# Side-chain replacements in a nanobody against a DsbD N-terminal domain protein

The target was the thiol:disulfide interchange protein DsbD N-terminal domain-containing protein from a Xanthomonadales bacterium.

Target sequence: MTLYRTLITVLAALLAVSCARAEQPTLQFGQPQMQTTQALGGDEPLPEDEAFKVEALAMDTSHLLVRFTMPEGYYLYRDRTQFSLDPAKDTQISPEWPAAVAHHDEHFGPVAVYYGEIDVPLALAEASAEGENVLEVKLQGCKEDSVCYPPMRRRIAF

Starting nanobody, numbered sequentially like the target: EVQLVESGGRLVRTGGSLRLSCAASGYTISTDVMGWFRQAPGKEREVVAAISSNGRYKWYADSVKGRFTISRDNAKNTVYLQMNSLKPEDTAVYYCARMRLVSGVVVAINRVDYWGQGTQVTVSS

Here is the predicted structure of the unmutated complex.
């Protein structure tokens, strides 16, 4: 019975070393510790209006400049940001998107995103000259390494 | 303390050229959308050109498109309006303006934070 106990003790020691190694392959060293540190009250996700600010200036009823502003650690999806008119029209809206940053996130994989502040010129092919136009902006974005916001909407009268 | 000072307005003949300058003091324009407006006698003040903070976006009213060019030199804290092929209809007081992007009603004339004092441009036949 002494040999059996010695073998179990050696096997248990090897298993303990294997458990320590298995723990390392799933640890991106910063992820659990960094997220725990960031989650302790000082880094809560902002309200959507503070996380993704949308402002505009209309030069006329056919030309707008739209500004998106994200604080540090937030990013906007280019391909999930869309413009439409209310009242709805069969009018082409031609945004001039600035160069985006390639990014990979766990939500959508490879994406094109914006950080900080960007300006997007819009041309509207046949917008009404009357002052009853509303631009609807659909957008989506995330806090880096944290939460992705559901689709958001903003309304801009011009 | 914040001032926008236009200069370069004068009398010119039809077909002539003129360059307006707008020097800012008391703040730095490098983050602002800047515009040129004009007001002819008995008319409402109207926007004629605008330029984004980095200079990549430029907008022109149809009445001046192809004849006027807006530019900026952020190092000199200055905005310019090059006016070519001038017409009598271009006679006005020209104003430099700092413009604001907002989430509400966004029409350009209603979004001016600061006006310059203006410079007179007169185009004779």
């Amino acid at each position: 019975m002494t040999l059996y106990r010695t073998l179990i003790t050696v096997l248990a020691a090897l298993l303990a070393v294997s458990c320590a190694r298995a723990e390392q392959p799933t640890l991106q060293f910063g992820q659990p510790q960094m997220q725990t540190t960031q989650a302790l009250g000082g880094d809560e996700p902002l309200p959507e209006d503070e996380a993704f600010k949308v402002e505009a200036l209309a030069m006329d009823t056919s030309h707008l400049l739209v500004r998106f502003t994200m604080p540090e650690g937030y990013y906007l999806y280019r391909d999930r940001t869309q413009f439409s008119l209310d009242p709805a029209k069969d009018t082409q809206i031609s945004p001039e998107w600035p160069a985006a940053v390639a990014h990979h996130d766990e939500h959508f994989g490879p994406v094109a995103v914006y950080y900080g502040e960007i300006d997007v010129p819009l041309a509207l092919a046949e917008a009404s000259a009357e002052g009853e136009n509303v631009l609807e902006v659909k957008l989506q974005g995330c806090k880096e390494d944290s939460v992705c916001y559901p689709p958001m909407r903003r309304r801009i009268a011009f | 303390e914040v001032q926008l000072v236009e200069s370069g307005g004068r009398l010119v003949r039809t077909g002539g050229s003129l360059r307006l300058s707008c020097a800012a003091s008391g703040y730095t324009i490098s983050t602002d959308v800047m515009g040129w407006f004009r007001q002819a006698p008995g008319k409402e003040r109207e926007v004629v050109a605008a330029i984004s903070s980095n200079g990549r976006y430029k907008w022109y009213a149809d009445s001046v498109k192809g004849r006027f060019t807006i530019s900026r030199d952020n190092a000199k804290n200055t905005v310019y309006l090059q006016m070519n092929s001038l017409k009598p209809e271009d006679t006005a007081v020209y104003y430099c303006a700092r413009m604001r992007l907002v989430s509400g009603v966004v029409v350009a004339i209603n979004r001016v934070d600061y006006w310059g004092q203006g410079t007179q441009v007169t185009v004779s036949s």

All structures and binding effects described here were predicted by a model, and none was measured.

## Tyr57→Trp/Val102→Ser

The Tyr57→Trp/Val102→Ser change seemed to help predicted binding. In CDR2, Tyr57 had rested on target Leu65 and Pro121, and the larger indole kept both while reaching target Met59. In CDR3, Ser102 retained valine's backbone hydrogen bond to target Ala56. Wider coverage of the hydrophobic patch was a plausible cause, although the replacements were not separated. This variant became the parent.

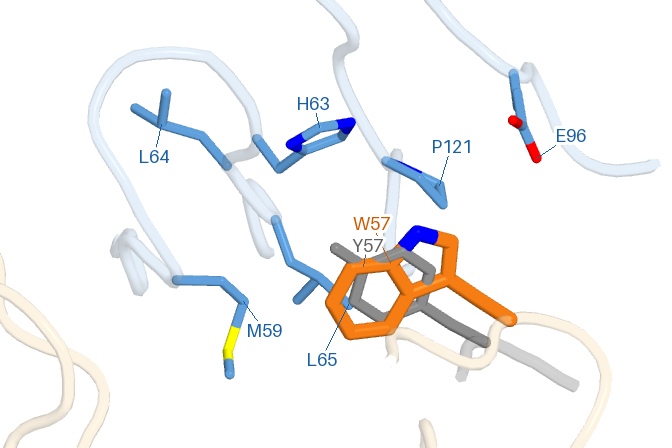
Tyr57→Trp, with the old side chain gray, the new one orange, and target residues including Met59, Leu65 and Pro121 blue. Here and below, any dashes link polar atoms that lie close in one sampled model; some don't hold up in repeat predictions, and the text doesn't count them.

## Leu101→Ala/Ser102→Val

Next came Leu101→Ala/Ser102→Val, which hurt predicted binding badly. Leu101 in CDR3 had lain against target Glu55, Ala56 and Arg67, and the variant could not be placed reliably. Since the starting design had accommodated Val102, the shortened side chain at 101 was the likelier cause.

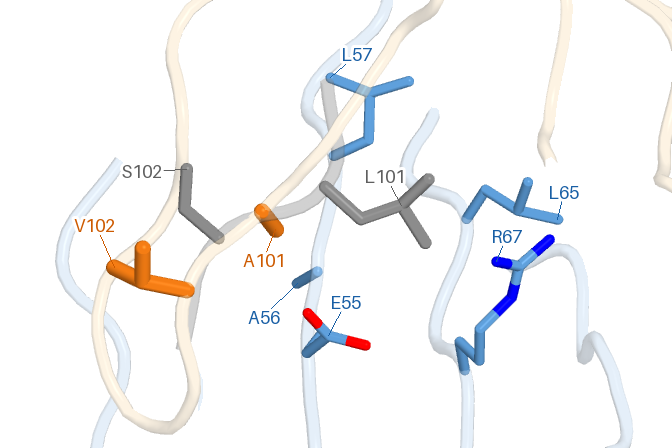
Leu101→Ala/Ser102→Val beside target Glu55, Ala56, Leu57, Leu65 and Arg67.

## Leu101→Ala/Val106→Thr/Val107→Phe

Variant Leu101→Ala/Val106→Thr/Val107→Phe behaved in the model as a severely compromised binder, with no dependable pose. In the parent's CDR3, Val106 had grazed target Ala157, while Val107 had bonded to its backbone and contacted target Ala56, Leu57 and Ile156. Phenylalanine may have crowded that site, but losing Leu101 might have been enough.

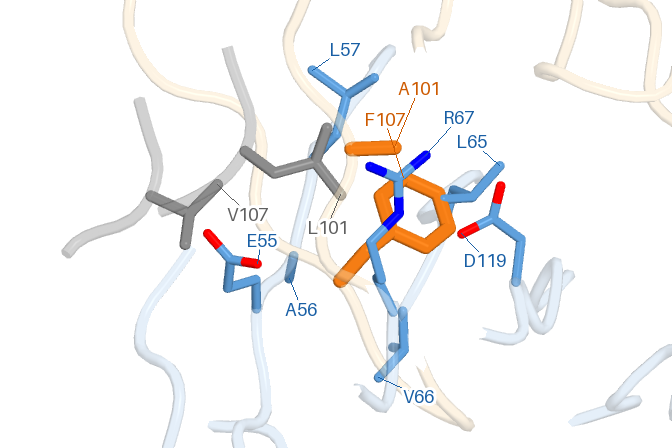
Val107→Phe and Leu101→Ala laid onto the parent's pose, near target Ala56, Leu57, Leu65 and Arg67.

## Thr31→Glu/Trp59→Thr/Ile109→Trp

For Thr31→Glu/Trp59→Thr/Ile109→Trp, the model expected binding to fall sharply. The backbone of Thr31 in CDR1 had bonded to target Arg67, Trp59 in CDR2 had covered target Met59 and His63, and Ile109 in CDR3 had met target Ala58, Met59 and Asp60. With every loop altered and no credible complex, the cause remained open.

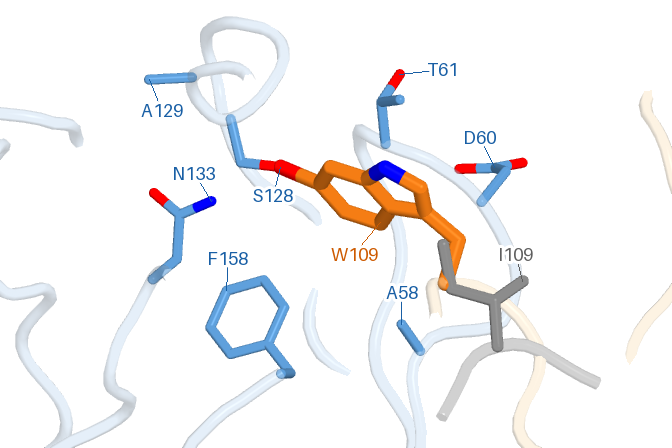
Ile109→Trp near target Ala58, Asp60 and Phe158.

## Val33→Ala/Ser103→Thr

The Val33→Ala/Ser103→Thr change seemed to do great harm to modelled binding. Val33 in CDR1 had sat on target Leu57 and Leu65, whereas alanine only brushed target Arg67. Position 103 in CDR3 stayed peripheral. The pose shifted, giving the CDR2 tryptophans hydrogen bonds to target Asp119 and Glu96 but taking binder Ala50 and Trp57 off target Met59. The new polar contacts apparently did not repay the lost packing.

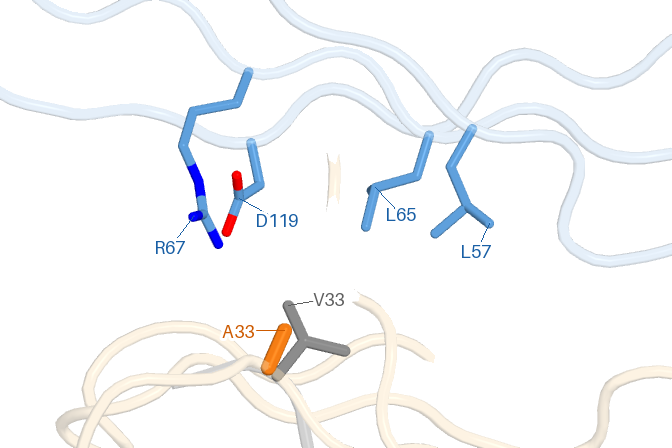
Val33→Ala beside target Leu57, Leu65, Arg67 and Asp119.

## Thr31→Ser/Ile109→Leu

The next pair, Thr31→Ser/Ile109→Leu, helped predicted binding. Ser31 kept the backbone bond to target Arg67, while Leu109 gave up isoleucine's steady contacts. Elsewhere, binder Trp59 gained a hydrogen bond to target Asp60 and binder Val106 reached target Phe158, although binder Val107 lost its bond to target Ala157. The benefit may therefore have been indirect. Both replacements were carried forward.

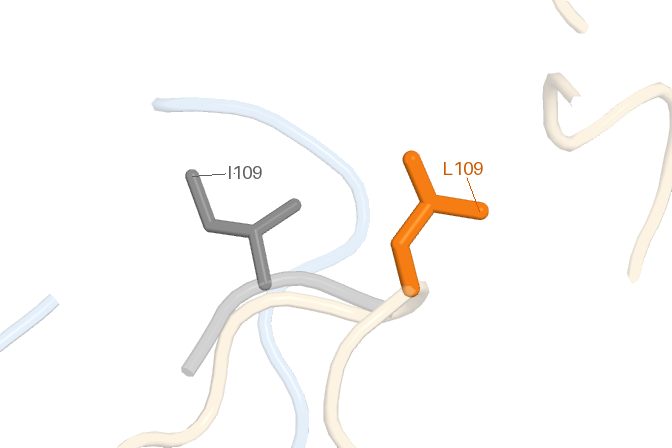
Ile109→Leu with the old binder laid onto the new pose and no target residue close enough to draw.

## Ser31→Glu/Trp59→Met

Variant Ser31→Glu/Trp59→Met was modelled as a much poorer binder whose position was uncertain. Trp59 had lain against target Met59, Asp60 and His63, and methionine could supply neither its flat ring nor its hydrogen bond donor. Both Trp59 replacements came with Glu31, however, so the added charge could also have been responsible.

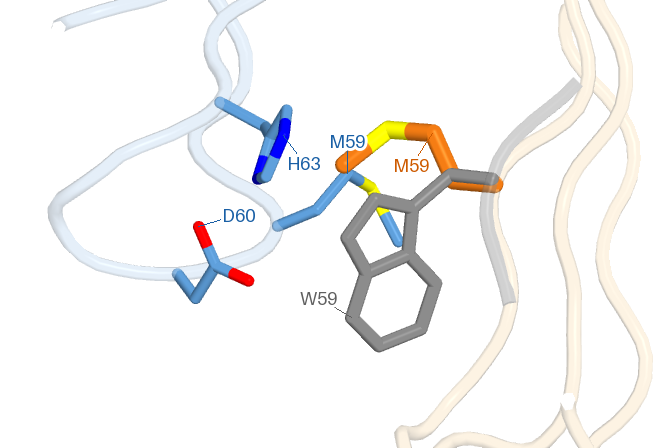
Trp59→Met laid onto the parent's pose, beside target Met59, Asp60 and His63.

## Ser31→Thr/Ser102→Val

For Ser31→Thr/Ser102→Val, binding was expected to fall. Both reversions preserved their backbone bonds, to target Arg67 and Ala56 respectively, so the contacts did not explain the loss. Serine appeared preferable at one or both positions.

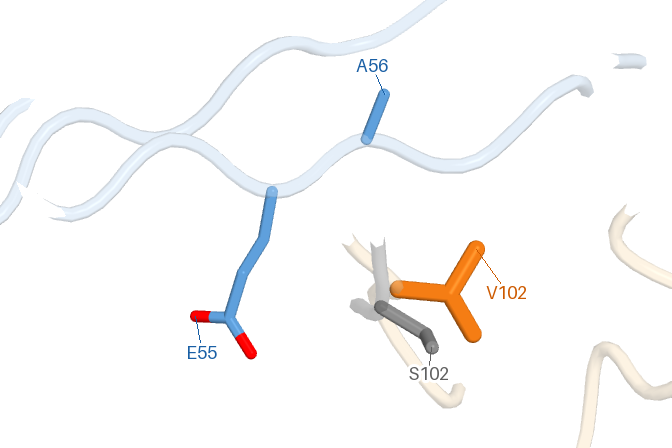
Ser102→Val beside target Glu55 and Ala56.

## Ser53→Gly/Leu101→Tyr/Ser102→Lys

The Ser53→Gly/Leu101→Tyr/Ser102→Lys change seemed to hurt predicted binding severely. Tyr101 kept leucine's contacts, added target Leu57 and Leu65, and hydrogen-bonded to target Asp119, while Lys102 preserved the backbone bond. However, Gly53 in CDR2 lost a faint contact with target Asp119, and binder Val33 left target Leu65. The bulky ring may have displaced useful packing.

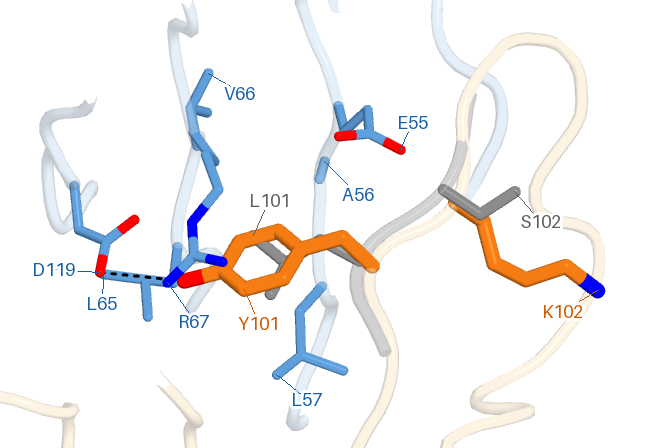
Leu101→Tyr and Ser102→Lys near target Glu55, Ala56, Leu65 and Asp119.

## Trp57→Leu/Leu101→Ile

Then came Trp57→Leu/Leu101→Ile, which greatly weakened predicted binding and left no trustworthy pose. Leu57 offered less surface than the indole to target Met59, Leu65 and Pro121. Ile101, branching nearer the backbone, may have fitted poorly against target Glu55, Ala56 and Arg67. Hydrophobic character alone did not appear sufficient.

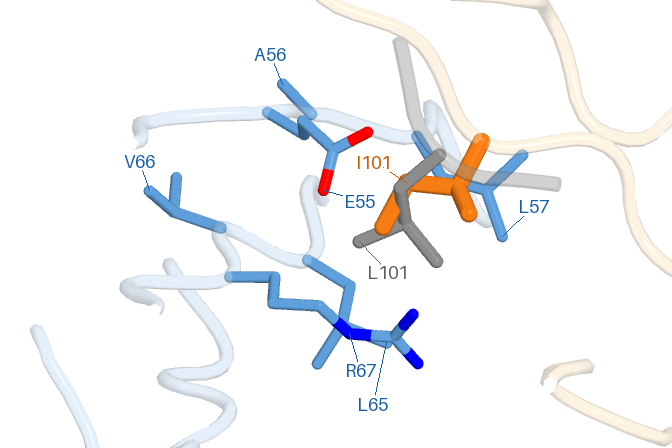
Leu101→Ile near target Glu55, Ala56, Leu57 and Arg67.

## Ser31→Leu/Arg56→Gly/Ala108→Gly

Variant Ser31→Leu/Arg56→Gly/Ala108→Gly behaved as an improved binder in the model. Leu31 lost the backbone bond to target Arg67, which instead formed a salt bridge with binder Asp32, despite the nearby like charges of target Glu117 and Asp119. Binder Met99 came off target Met59. Positions 56 in CDR2 and 108 in CDR3 had no lasting contact before or after. The salt bridge may have supplied the gain, but no single replacement could be credited. This variant became the parent.

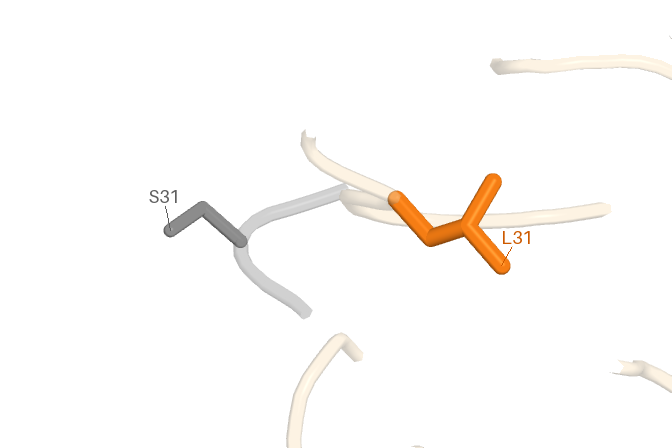
Ser31→Leu with the old binder laid onto the new pose and no target residue near enough to show.

## Arg100→Gln/Leu101→Tyr

For Arg100→Gln/Leu101→Tyr, the model expected binding to drop. Position 100 in CDR3 remained marginal, and Tyr101 again bonded to target Asp119. Binder Val33 and Met99 regained some packing, but target Arg67 exchanged its salt bridge for a bond to the backbone of binder Leu31. That exchange may have outweighed the additions.

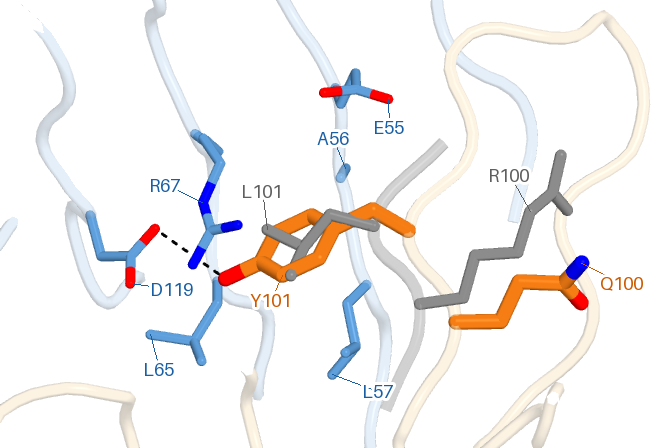
Arg100→Gln/Leu101→Tyr near target Ala56, Leu57, Arg67 and Asp119.

## Trp57→Asn/Ser102→Tyr

The Trp57→Asn/Ser102→Tyr change seemed very damaging to predicted binding, and no convincing complex emerged. Small, polar asparagine was probably a poor cover for target Met59, Leu65 and Pro121. Tyr102 may also have hindered the backbone pairing with target Ala56.

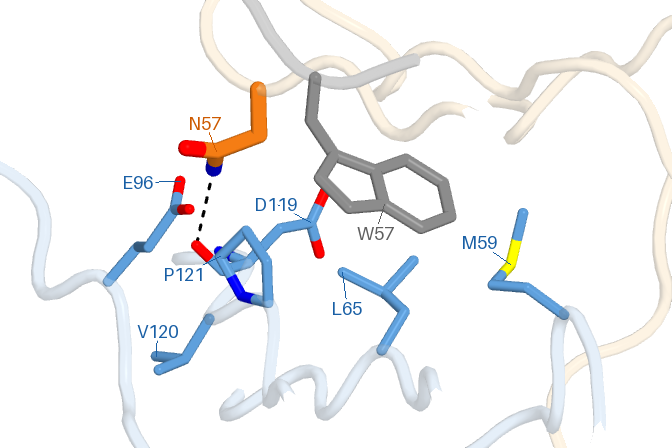
Trp57→Asn near target Met59, Leu65 and Pro121.

## Trp57→Phe/Met99→Tyr/Leu101→Ala

Next was Trp57→Phe/Met99→Tyr/Leu101→Ala, which sharply reduced predicted binding and left the pose unresolved. Met99 in CDR3 had rested on target Leu57, and Leu101 had spanned target Glu55 to Leu57 along with Leu65 and Arg67. The result matched the other Ala101 variants, so it said little about either new ring.

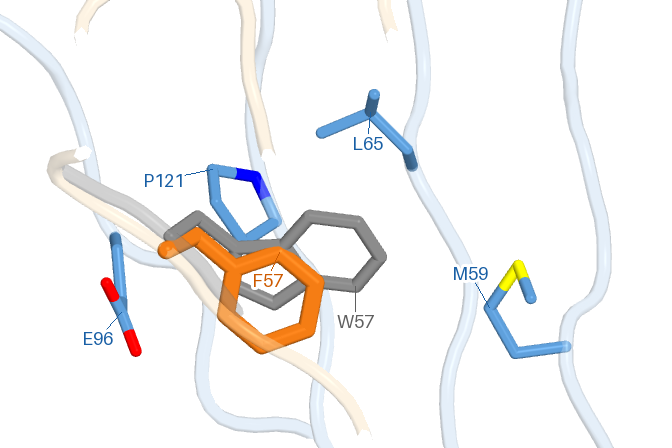
Trp57→Phe laid onto the parent's pose, near target Met59, Leu65, Glu96 and Pro121.

## Asp32→Tyr/Ser102→Asn

Variant Asp32→Tyr/Ser102→Asn was predicted to be a far weaker binder. Tyr32 in CDR1 lost the salt bridge to target Arg67 and found no stable partner, while Asn102 kept its backbone bond. Binder Leu31 and Gly104 gained backbone bonds, but Val33 left target Leu65 and Val106 lost its hold on target Ala56 and Ala58. Removing the charge may have unsettled the wider interface.

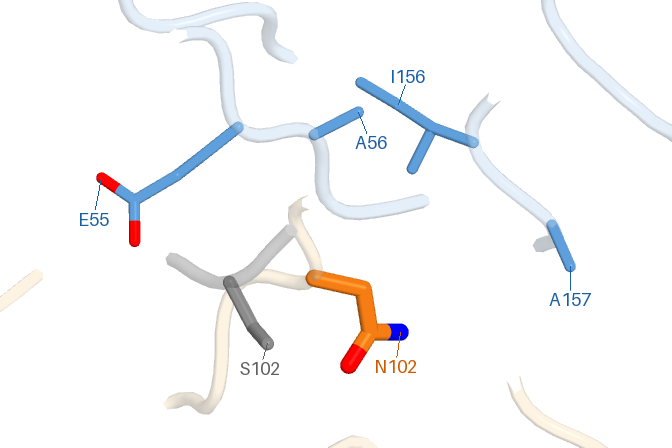
Ser102→Asn near target Glu55, Ala56, Ile156 and Ala157.

## Asp32→Arg/Val33→Tyr/Val106→Ile

For Asp32→Arg/Val33→Tyr/Val106→Ile, the model expected a steep fall in binding. Arg32 could not pair with the like-charged target Arg67, although Tyr33 hydrogen-bonded to that residue and to target Asp119. Ile106 left target Phe158 and moved its backbone bond from target Ala58 to Ala157. Binder Val107 also left target Phe158, and binder Trp59 lost its bond to target Asp60. Any of these losses could have contributed.

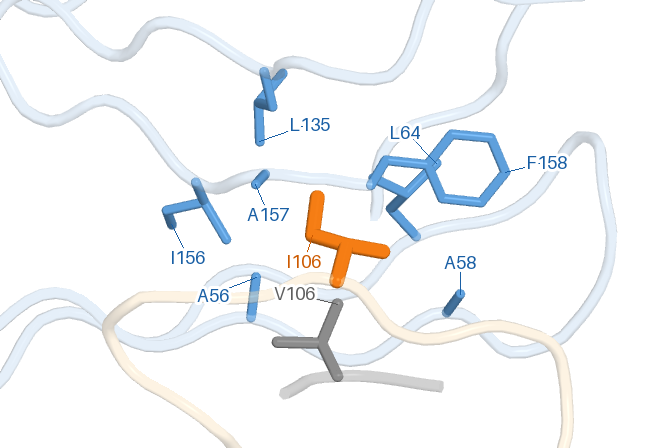
Val106→Ile near target Ala56, Ala58, Ile156, Ala157 and Phe158.

## Final design and target preferences

The best design carried Thr31→Leu/Arg56→Gly/Tyr57→Trp/Val102→Ser/Ala108→Gly/Ile109→Leu. It had a confidently modelled interface and was predicted to bind far better than the starting nanobody.

Final sequence: EVQLVESGGRLVRTGGSLRLSCAASGYTISLDVMGWFRQAPGKEREVVAAISSNGGWKWYADSVKGRFTISRDNAKNTVYLQMNSLKPEDTAVYYCARMRLSSGVVVGLNRVDYWGQGTQVTVSS

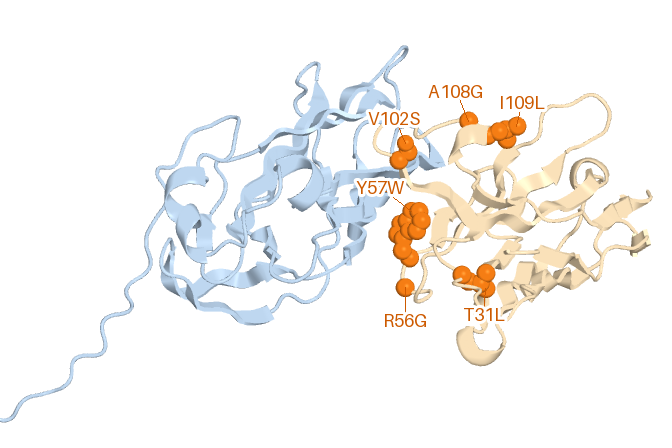
The final complex, with the target pale blue, the binder pale orange and side chains that differ from the start as orange spheres.

The predictions favored well-fitted hydrophobic cover of the target's strands. Binder Trp57 supplied a broad ring over target Met59, Leu65 and Pro121, and binder Trp59 combined packing with a hydrogen bond to target Asp60. Aliphatic side chains suited the remaining surface: binder Leu101 across target Glu55 to Leu57, Leu65 and Arg67, binder Val33 on target Leu65, and binder Val106 and Val107 on target Phe158.

Among polar contacts, the predictions favored an acidic binder residue 32 facing target Arg67, and backbone pairing from binder Ser102 and Val106 to target Ala56 and Ala58. Several side chains at 102 preserved that bond, but every improved design had serine.

They disfavored replacing binder Leu101, shrinking either CDR2 tryptophan or Val33, and removing the negative charge at 32, although each was tested only alongside other replacements. Extra hydrogen bonds to target Asp119 never came with a predicted improvement, whereas changes at the margins of the interface that left its hydrophobic core in place sometimes did.